# Mutating an antibody Fv against a RelE/ParE family toxin

The starting design is an antibody Fv that sits across the strands and neighbouring loops of a type II toxin-antitoxin system RelE/ParE family toxin from Betaproteobacteria. All structures and binding effects here come from computation rather than experiment.

Target: MPRLIVTERAVEGLERCRRFLSRKAPEAARRAAQIISQQLLHLEKTPAIGRPVDGPPELRELVIPFGDSGYVALYLHDTNDDTVYVLAFRHQHEAGY

Starting design: VH: QVQLVQSGAEVKKPGASVKVSCKAFGYTSTVDFVHWVRQAPGQGLEWVGWIFLPSRLANYAQKFQGRVTMTRDTSISTAYMELSRLRSDDTAVYYCARDVYTSGGSVIMAYWGQGTMVTVSS VL: DIQMTQSPSSVSASVGDRVTIACRASQSTDSRLNWYQQRPGKAPQLLIYATSSLASGVPSRFSGSGSGTDFTLTINSLQPEDFATYYCQQRYGSSYTFGGGTKLEIK

In silico complex, binder last:
Amino acid sequence: MPRLIVTERAVEGLERCRRFLSRKAPEAARRAAQIISQQLLHLEKTPAIGRPVDGPPELRELVIPFGDSGYVALYLHDTNDDTVYVLAFRHQHEAGY
Amino acid sequence: QVQLVQSGAEVKKPGASVKVSCKAFGYTSTVDFVHWVRQAPGQGLEWVGWIFLPSRLANYAQKFQGRVTMTRDTSISTAYMELSRLRSDDTAVYYCARDVYTSGGSVIMAYWGQGTMVTVSS
Amino acid sequence: DIQMTQSPSSVSASVGDRVTIACRASQSTDSRLNWYQQRPGKAPQLLIYATSSLASGVPSRFSGSGSGTDFTLTINSLQPEDFATYYCQQRYGSSYTFGGGTKLEIK
Repeated sequence: MPRLIVTERAVEGLERCRRFLSRKAPEAARRAAQIISQQLLHLEKTPAIGRPVDGPPELRELVIPFGDSGYVALYLHDTNDDTVYVLAFRHQHEAGY
Repeated sequence: QVQLVQSGAEVKKPGASVKVSCKAFGYTSTVDFVHWVRQAPGQGLEWVGWIFLPSRLANYAQKFQGRVTMTRDTSISTAYMELSRLRSDDTAVYYCARDVYTSGGSVIMAYWGQGTMVTVSS
Repeated sequence: DIQMTQSPSSVSASVGDRVTIACRASQSTDSRLNWYQQRPGKAPQLLIYATSSLASGVPSRFSGSGSGTDFTLTINSLQPEDFATYYCQQRYGSSYTFGGGTKLEIK
């Protein structure tokens, strides 16, 4: 199974999303964190599950539904070192990563 | 905002190698891919390859397989391109460019270095 | 690799004219087609990505269209600063090949 690495930029995105939801709905933020963690860990089992991105061939996006919207994780599976790199993270309504 | 600054011009003899650097200033929302693109005098743009900075995964255009190596030093925010066994038709300006991820799901080469002239002559 | 054929190789036009530049791919690009402008002595600058999306700060007189293997860049009402060389680039295949370029010259 590939290992999972969350880059500094992706951590920043995760924190931004967590802070935003925590200020509005702390209980929903806890549930979102659990779902996000489960979905990111799933990349270790099925790294090809995300949709291809218009860019480098191995770059992909994982859509994580939550409520009536969701989150998006940008990631790459490097088969040479068998590692999934989570490169960026956002809420689907954000303008960009 | 990102600014990419490349190393200075190089003059090399055939058979030598050259290593061009590309340093990033002003950290931004860039994706961790660096591309290299070259342009011979009076000619068009030619994509050389990209490097994925976190893992050193690289992808080279077939024409350069076996002669090009892309590396990086993340501690100084610098990417490198080394081209070996130089010949006169490798004379070109070499550009680095960094990808940016758009909200529409596209990855675009938005930030370019100033270019590095490499001249290969006897 | 996906080969990109760009036409014409050069065009002469006057300020205020409309110019169309064509780009053909040897196989489908899934609309992952970009356009760049390069002024003499300068690095290329992105104009259009994903066939028709304008990059930030690019004037609306520039537009892109196409599908499959055939793509166009259109410049409406040419300005003096538009006299440059234009390149298409596909970003679908394993190599990100450029077209040969179109030099736009003042008539």

Numbering is sequential along each chain, and binder residues are marked heavy or light. Heavy Phe33, Trp50 and Phe52 cover a hydrophobic patch formed by target Pro56, Leu59, Leu76, Tyr85 and Leu87. Heavy Tyr101 lies against target Val53, Leu74 and Tyr97 and hydrogen-bonds to Glu61. Both chains meet the target loop around Asp54.

## 1. Heavy 29, 57 and 101

Valine in place of heavy Ser29, tyrosine in place of heavy Leu57 and tryptophan in place of heavy Tyr101 are predicted to weaken binding greatly. No reliable pose emerges. Tryptophan may be too bulky for the tyrosine's site, though the other mutations could contribute.

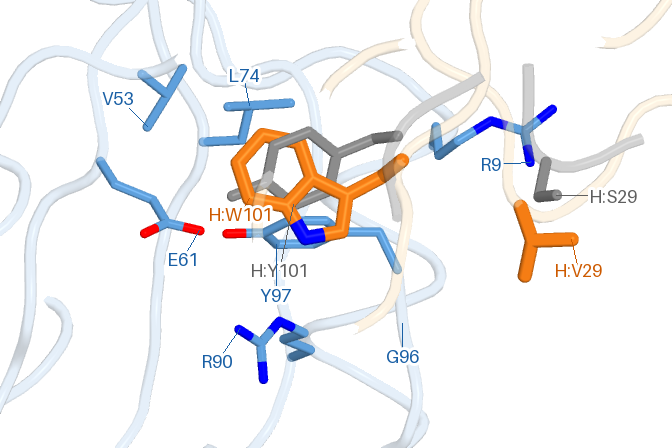
Tryptophan at heavy 101 and valine at heavy 29 with target Arg9, Glu61 and Tyr97 (old side chains gray, new orange, target blue). Each close-up shows one of several predicted models, with close polar atoms joined by dashes; the text counts only contacts that most of the models share.

## 2. Heavy 31, 52 and 57

With alanine in place of heavy Val31, isoleucine in place of heavy Phe52 and asparagine in place of heavy Leu57, this candidate is expected to be a weaker binder. Asparagine adds a hydrogen bond to target Asp78, but isoleucine keeps only target Leu76, losing Tyr85 and Leu87. The lost aromatic packing probably outweighs the polar gain.

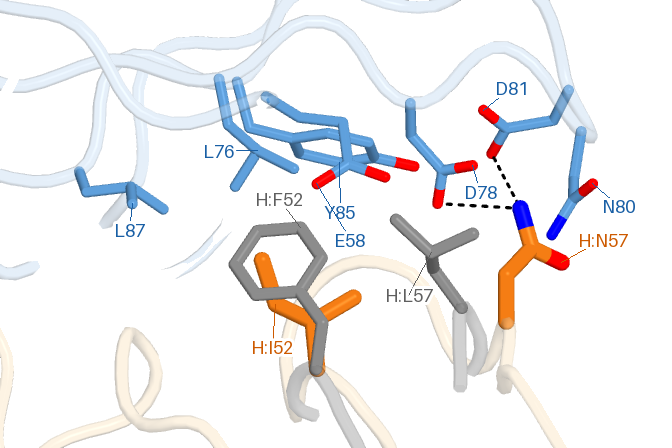
Asparagine at heavy 57 and isoleucine at heavy 52 with target Leu76, Asp78 and Tyr85.

## 3. Heavy 29 and 101

For methionine in place of heavy Ser29 and phenylalanine in place of heavy Tyr101, the predicted effect is strongly negative. The complex cannot be placed confidently. Phenylalanine lacks the hydroxyl for bonding to target Glu61, a plausible cost, while the serine only grazed target Arg9.

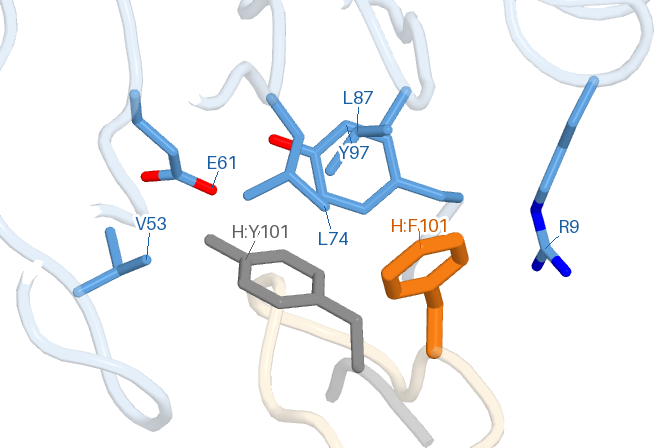
Phenylalanine at heavy 101 with target Glu61, Leu74 and Tyr97.

## 4. Heavy 33 and light 96

Leucine in place of heavy Phe33 and phenylalanine in place of light Tyr96 are predicted to be harmful. The pose is uncertain, but the pair removes a ring from target Pro56, Leu59 and Leu76 and a hydrogen bond to the target Gly55 backbone. Either loss could matter.

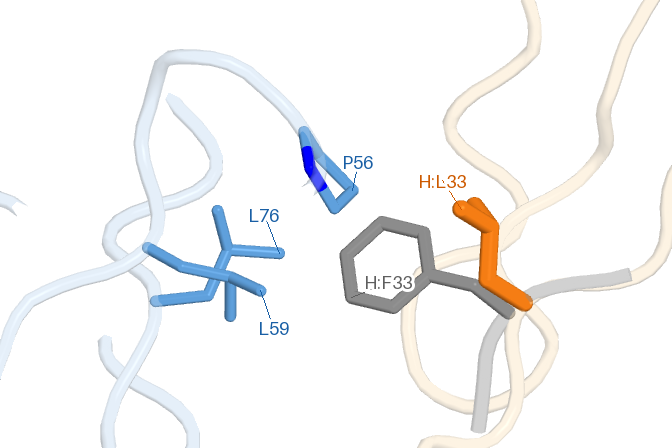
Leucine at heavy 33 with target Pro56, Leu59 and Leu76.

## 5. Heavy 57 and 100

Lysine in place of heavy Leu57 and alanine in place of heavy Val100 are predicted to strengthen binding. Position 57 trades packing against target Asp78 for a salt bridge with Glu58. Neither residue at heavy 100 makes steady target contact, although a smaller one might let CDR-H3 settle differently.

The pose shifts: heavy Tyr101 gains target Arg9 and Leu87, and light Ser31 hydrogen-bonds to target Asp54, while light Arg32 gives up some contacts with that loop. Neither mutation can be credited alone, and both carry forward into the running best.

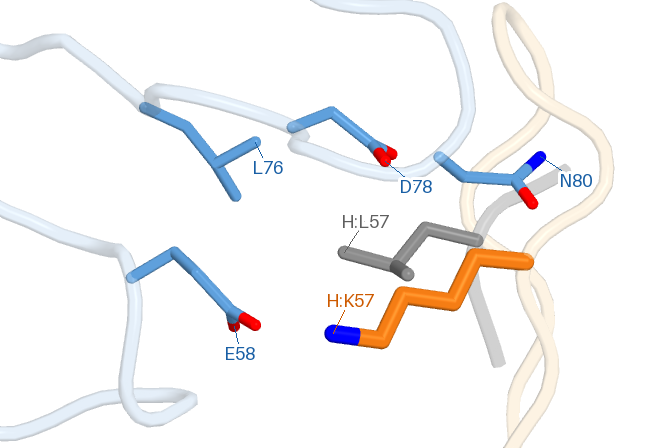
Lysine at heavy 57 with target Glu58 and Asp78.

## 6. Heavy 102 and 103, light 91

Isoleucine in place of heavy Thr102, lysine in place of heavy Ser103 and glutamate in place of light Arg91 are predicted to be very harmful. No dependable pose results, and charge repulsion is one possible reason. Glutamate replaces the arginine that salt-bridges target Asp54, and lysine replaces a serine beside target Arg90.

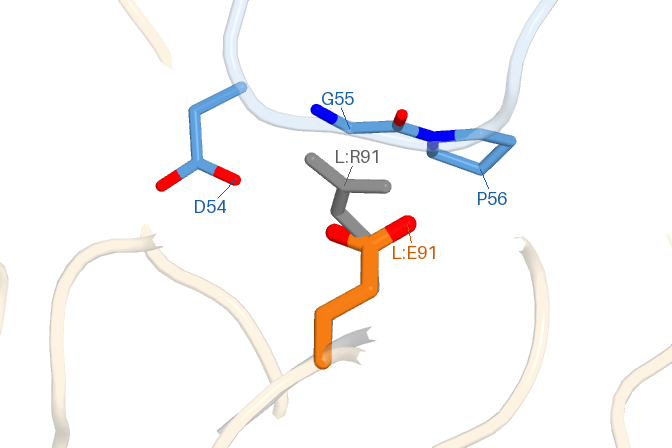
Glutamate at light 91, overlaid on the earlier pose, with target Asp54, Gly55 and Pro56.

## 7. Heavy 103 and 104, light 94

The candidate with lysine in place of heavy Ser103, phenylalanine in place of heavy Gly104 and tyrosine in place of light Ser94 is expected to be a much weaker binder. Position 103 loses its hydrogen bonds to target Arg90 and Ala95, and neither new ring finds a steady partner. This CDR-H3 stretch may need small residues.

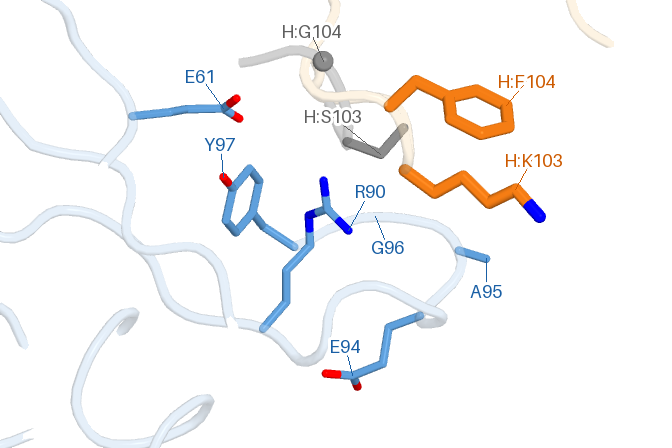
Lysine at heavy 103 and phenylalanine at heavy 104 with target Arg90 and Ala95.

## 8. Heavy 101 and 111

Leucine in place of heavy Tyr101 and asparagine in place of heavy Tyr111 have a large negative predicted effect. Leucine retains target Arg9 but loses Leu74, Leu87 and Tyr97, suggesting that a broad ring is needed to span them. Heavy 111 has no steady target contact either way.

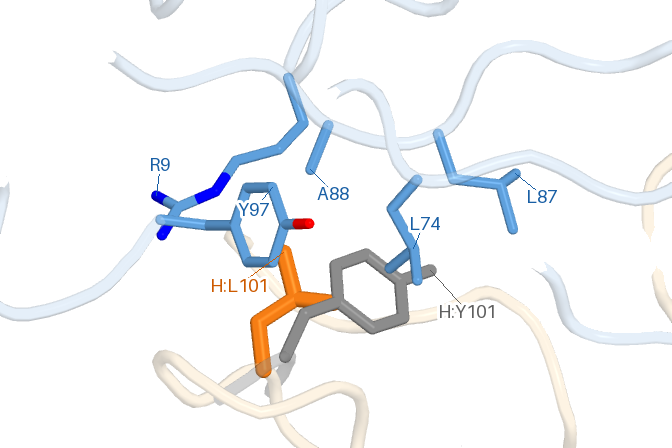
Leucine at heavy 101 with target Arg9, Leu74, Leu87 and Tyr97.

## 9. Heavy 33 and light 93

Tyrosine in place of heavy Phe33 and serine in place of light Gly93 are predicted to weaken binding sharply. Without a trustworthy pose, explanations are tentative. A hydroxyl may fit poorly against nonpolar target Pro56 and Leu76, or serine may crowd the loop at target Gly55.

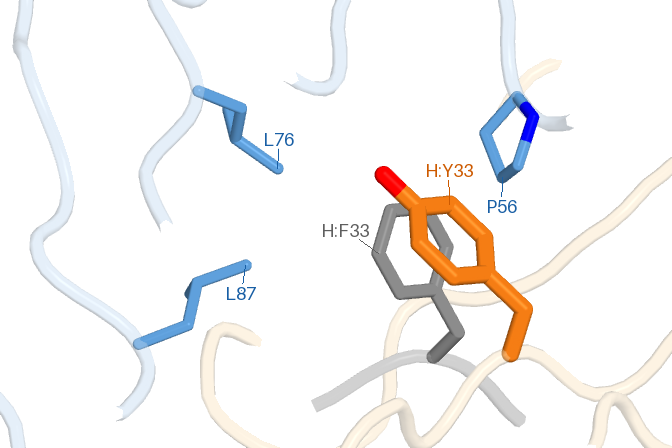
Tyrosine at heavy 33 with target Pro56, Leu76 and Leu87.

## 10. Heavy 57 and 58, light 32

Leucine in place of heavy Lys57, threonine in place of heavy Ala58 and lysine in place of light Arg32 are predicted to be helpful. The restored leucine rests against target Glu58, replacing the salt bridge. Heavy 58 still makes no steady contact, and light 32 keeps its backbone hydrogen bond to target Asp54. These contacts do not explain the gain. All three mutations join the running best.

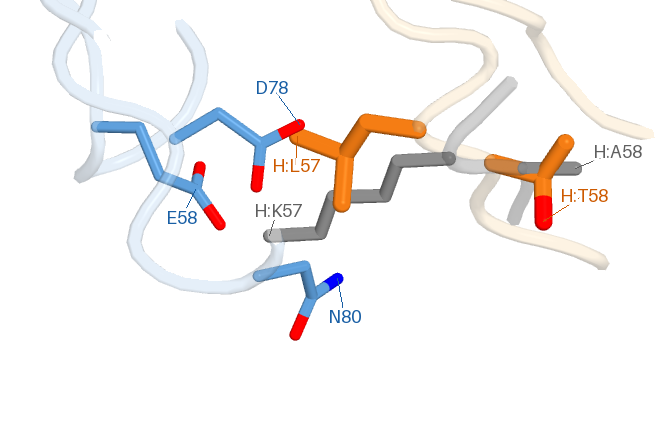
Leucine at heavy 57 and threonine at heavy 58 with target Glu58, Asp78 and Asn80.

## 11. Heavy 102 and light 96

With valine in place of heavy Thr102 and isoleucine in place of light Tyr96, the predicted effect is strongly negative. The old residues only brush the target, yet heavy Trp50 loses target Pro56 and light Arg91 loses its salt bridge to target Asp54. One or both may support neighbouring side chains.

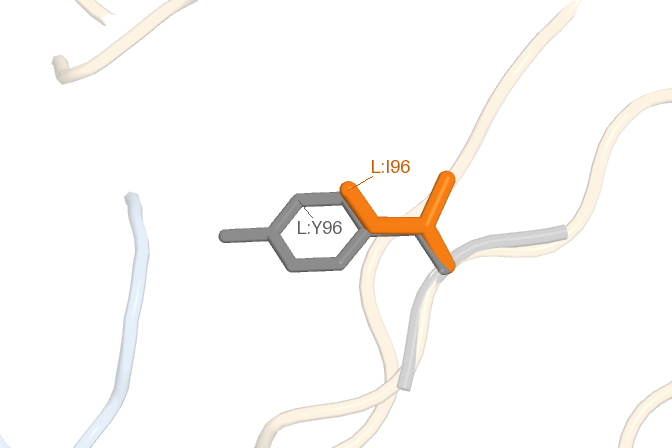
Isoleucine at light 96, with the old binder overlaid on the new pose and no target residue near enough to draw.

## 12. Heavy 52 and 107

Leucine in place of both heavy Phe52 and heavy Val107 is expected to give a much weaker binder. Position 107 keeps its backbone bond to target Asp54 and gains Pro56 and Leu59. However, position 52 loses target Tyr85 and Leu87, as it did with isoleucine, again pointing to the ring's reach.

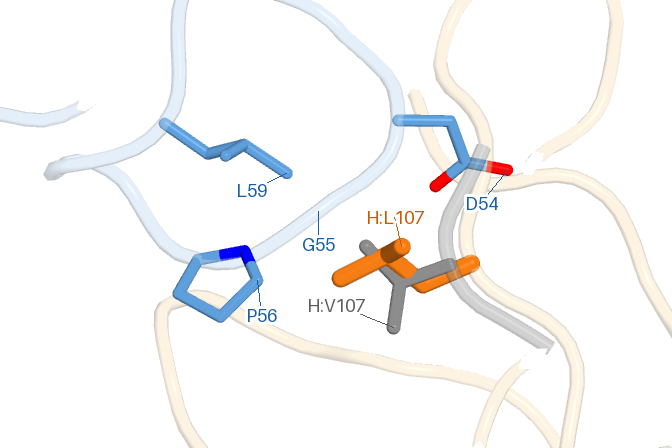
Leucine at heavy 107 with target Asp54, Pro56 and Leu59.

## 13. Heavy 102, 105 and 107

Methionine in place of heavy Thr102, lysine in place of heavy Gly105 and arginine in place of heavy Val107 are predicted to be very harmful. Neither positive side chain makes steady contact, and the backbone bond from 107 to target Asp54 disappears. The glycine lies close to the target surface, probably leaving little room for lysine.

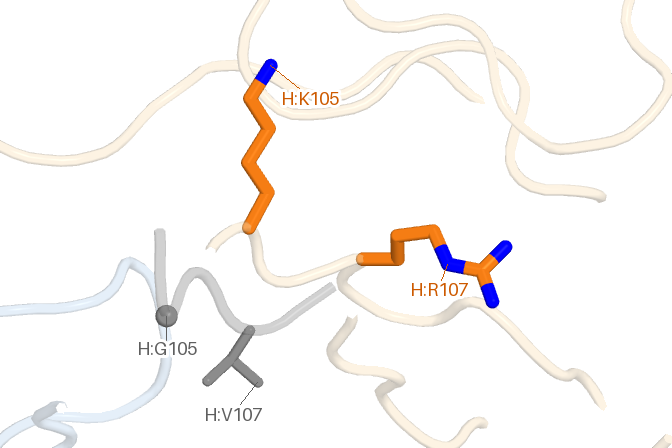
Lysine at heavy 105 and arginine at heavy 107, with the old binder overlaid on the new pose and no target residue within drawing range.

## 14. Heavy 55 and 99, light 93

Arginine in place of heavy Ser55, glutamate in place of heavy Asp99 and alanine in place of light Gly93 are predicted to weaken binding greatly. The pose changes. Arginine pairs with target Glu61 and glutamate with target Arg9, but the serine's hydrogen bond to target Asp78 is gone. The arginine also approaches target Arg51 and Arg90, where repulsion may offset the new salt bridges.

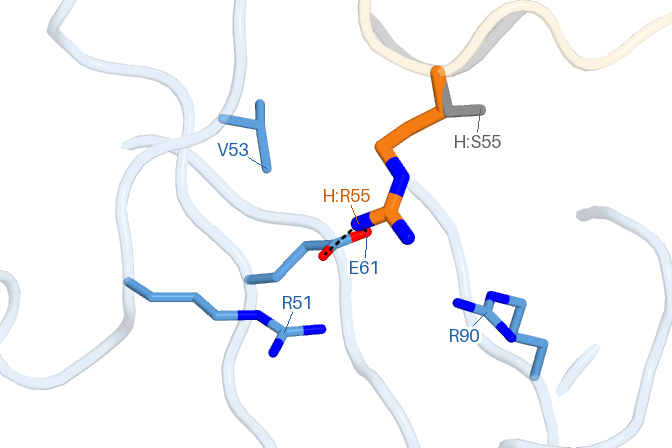
Arginine at heavy 55 with target Arg51, Glu61 and Arg90, the old binder overlaid on the new pose.

## 15. Light 91 and 94

For valine in place of light Arg91 and methionine in place of light Ser94, the predicted effect is large and negative. The pose is unresolved. Valine cannot reproduce arginine's salt bridge to target Asp54 or its hydrogen bond to Gly55, which seems the likelier cost because the serine's contacts are slight.

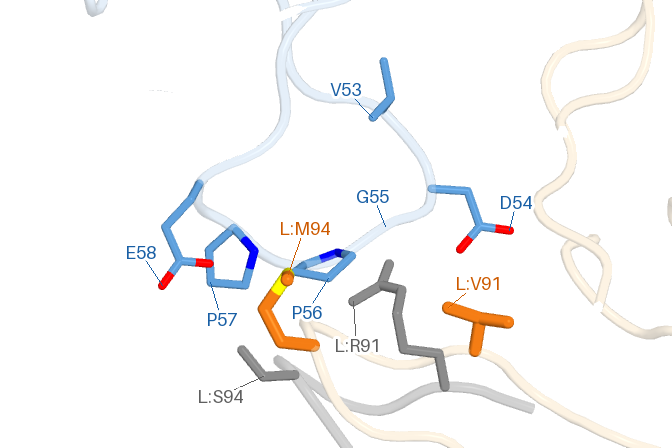
Valine at light 91 and methionine at light 94, overlaid on the earlier pose, with target Val53 through Glu58.

## 16. Heavy 52 and 98, light 91

Serine in place of both heavy Phe52 and light Arg91, with proline in place of heavy Arg98, is predicted to be very harmful. No convincing pose is found. The serines remove a ring from the hydrophobic patch and a charge from beside target Asp54, while proline might distort the base of CDR-H3.

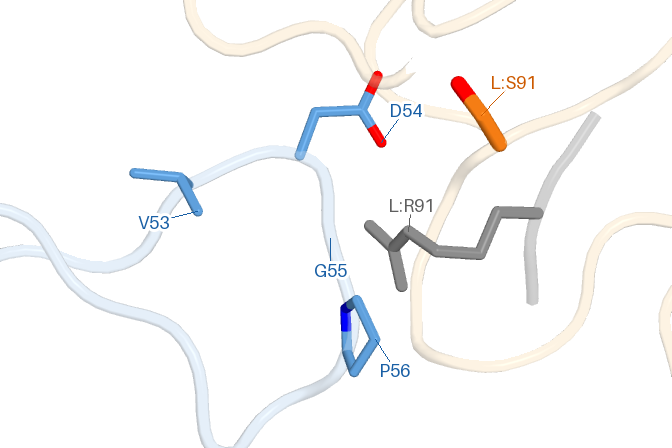
Serine at light 91, overlaid on the earlier pose, with target Asp54 and Gly55.

## 17. Heavy 29 and 57, light 94

With phenylalanine in place of heavy Ser29 and lysine in place of both heavy Leu57 and light Ser94, the candidate is expected to be a far weaker binder. Heavy Lys57 now lies against target Asn80 without bridging to Glu58, so its earlier salt bridge appears to depend on context. The other new residues find no steady partner, and heavy Trp50 loses target Pro56.

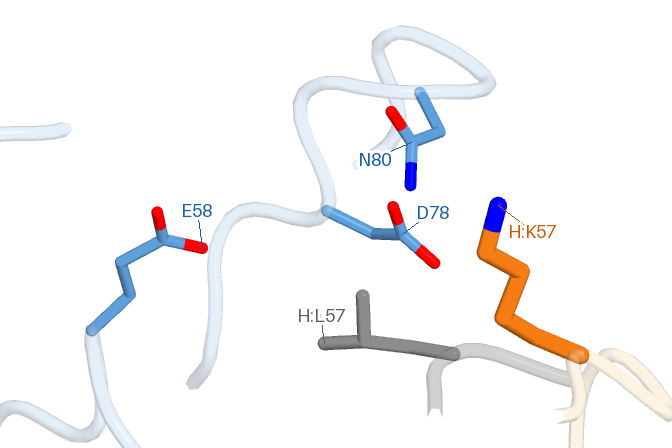
Lysine at heavy 57 with target Glu58, Asp78 and Asn80.

## 18. Heavy 52 and light 31

Methionine in place of heavy Phe52 and arginine in place of light Ser31 are predicted to weaken binding severely. The complex has no reliable pose. Flexible methionine may cover target Leu76, Tyr85 and Leu87 poorly, and arginine may be too long to mimic serine's hydrogen bond to target Asp54.

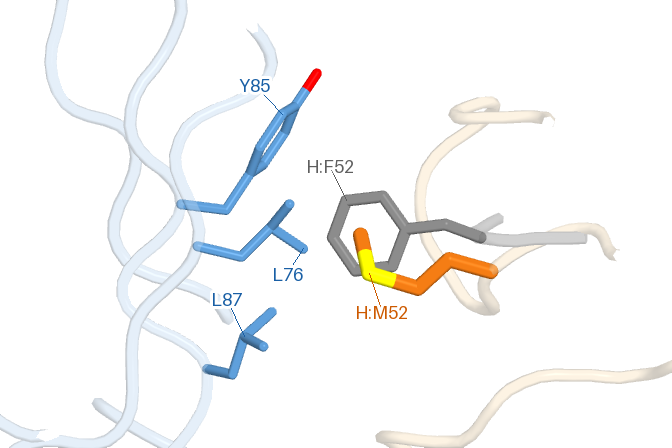
Methionine at heavy 52 with target Leu76, Tyr85 and Leu87.

## What this target wants

The overall best is candidate 10, which has a confidently modelled interface and is expected to be a much stronger binder than the start. It differs by heavy Thr58, heavy Ala100 and light Lys32. The first two make no steady target contact, so any benefit from them is probably indirect.

Final design: VH: QVQLVQSGAEVKKPGASVKVSCKAFGYTSTVDFVHWVRQAPGQGLEWVGWIFLPSRLTNYAQKFQGRVTMTRDTSISTAYMELSRLRSDDTAVYYCARDAYTSGGSVIMAYWGQGTMVTVSS VL: DIQMTQSPSSVSASVGDRVTIACRASQSTDSKLNWYQQRPGKAPQLLIYATSSLASGVPSRFSGSGSGTDFTLTINSLQPEDFATYYCQQRYGSSYTFGGGTKLEIK

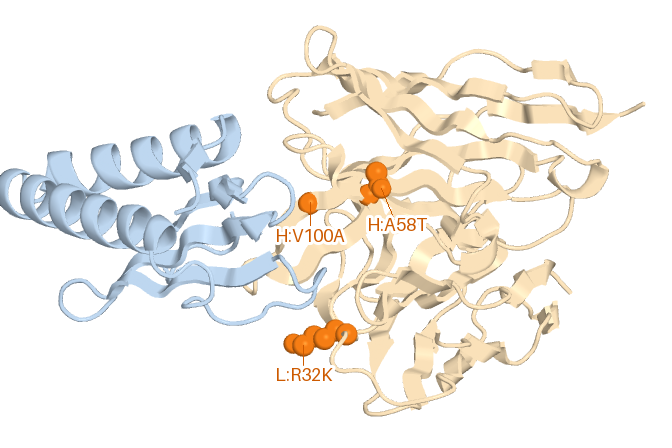
The final complex, target pale blue and binder pale orange, with side chains that differ from the start as orange spheres.

Because mutations always come in groups here, preferences at single positions are inferences. The predictions favor aromatic cover for the hydrophobic surface: heavy Phe52 on target Leu76, Tyr85 and Leu87, heavy Phe33 and Trp50 on target Pro56, and heavy Tyr101 spanning target Arg9, Leu74, Leu87, Ala88 and Tyr97.

They also favor a polar network around target Asp54, built from a positive light Arg91, light Ser31 and the backbones of light Lys32 and heavy Val107. Small serines suit heavy 55, beside target Asp78, and heavy 103, beside target Arg90 and Ala95. Acidic heavy Asp32 pairs with target Arg9.

The predictions argue against replacing the aromatic anchors, even conservatively, removing the charge at light 91, or putting bulky residues at heavy 103 to 105. A new salt bridge or extra packing is a poor trade when it costs these established contacts.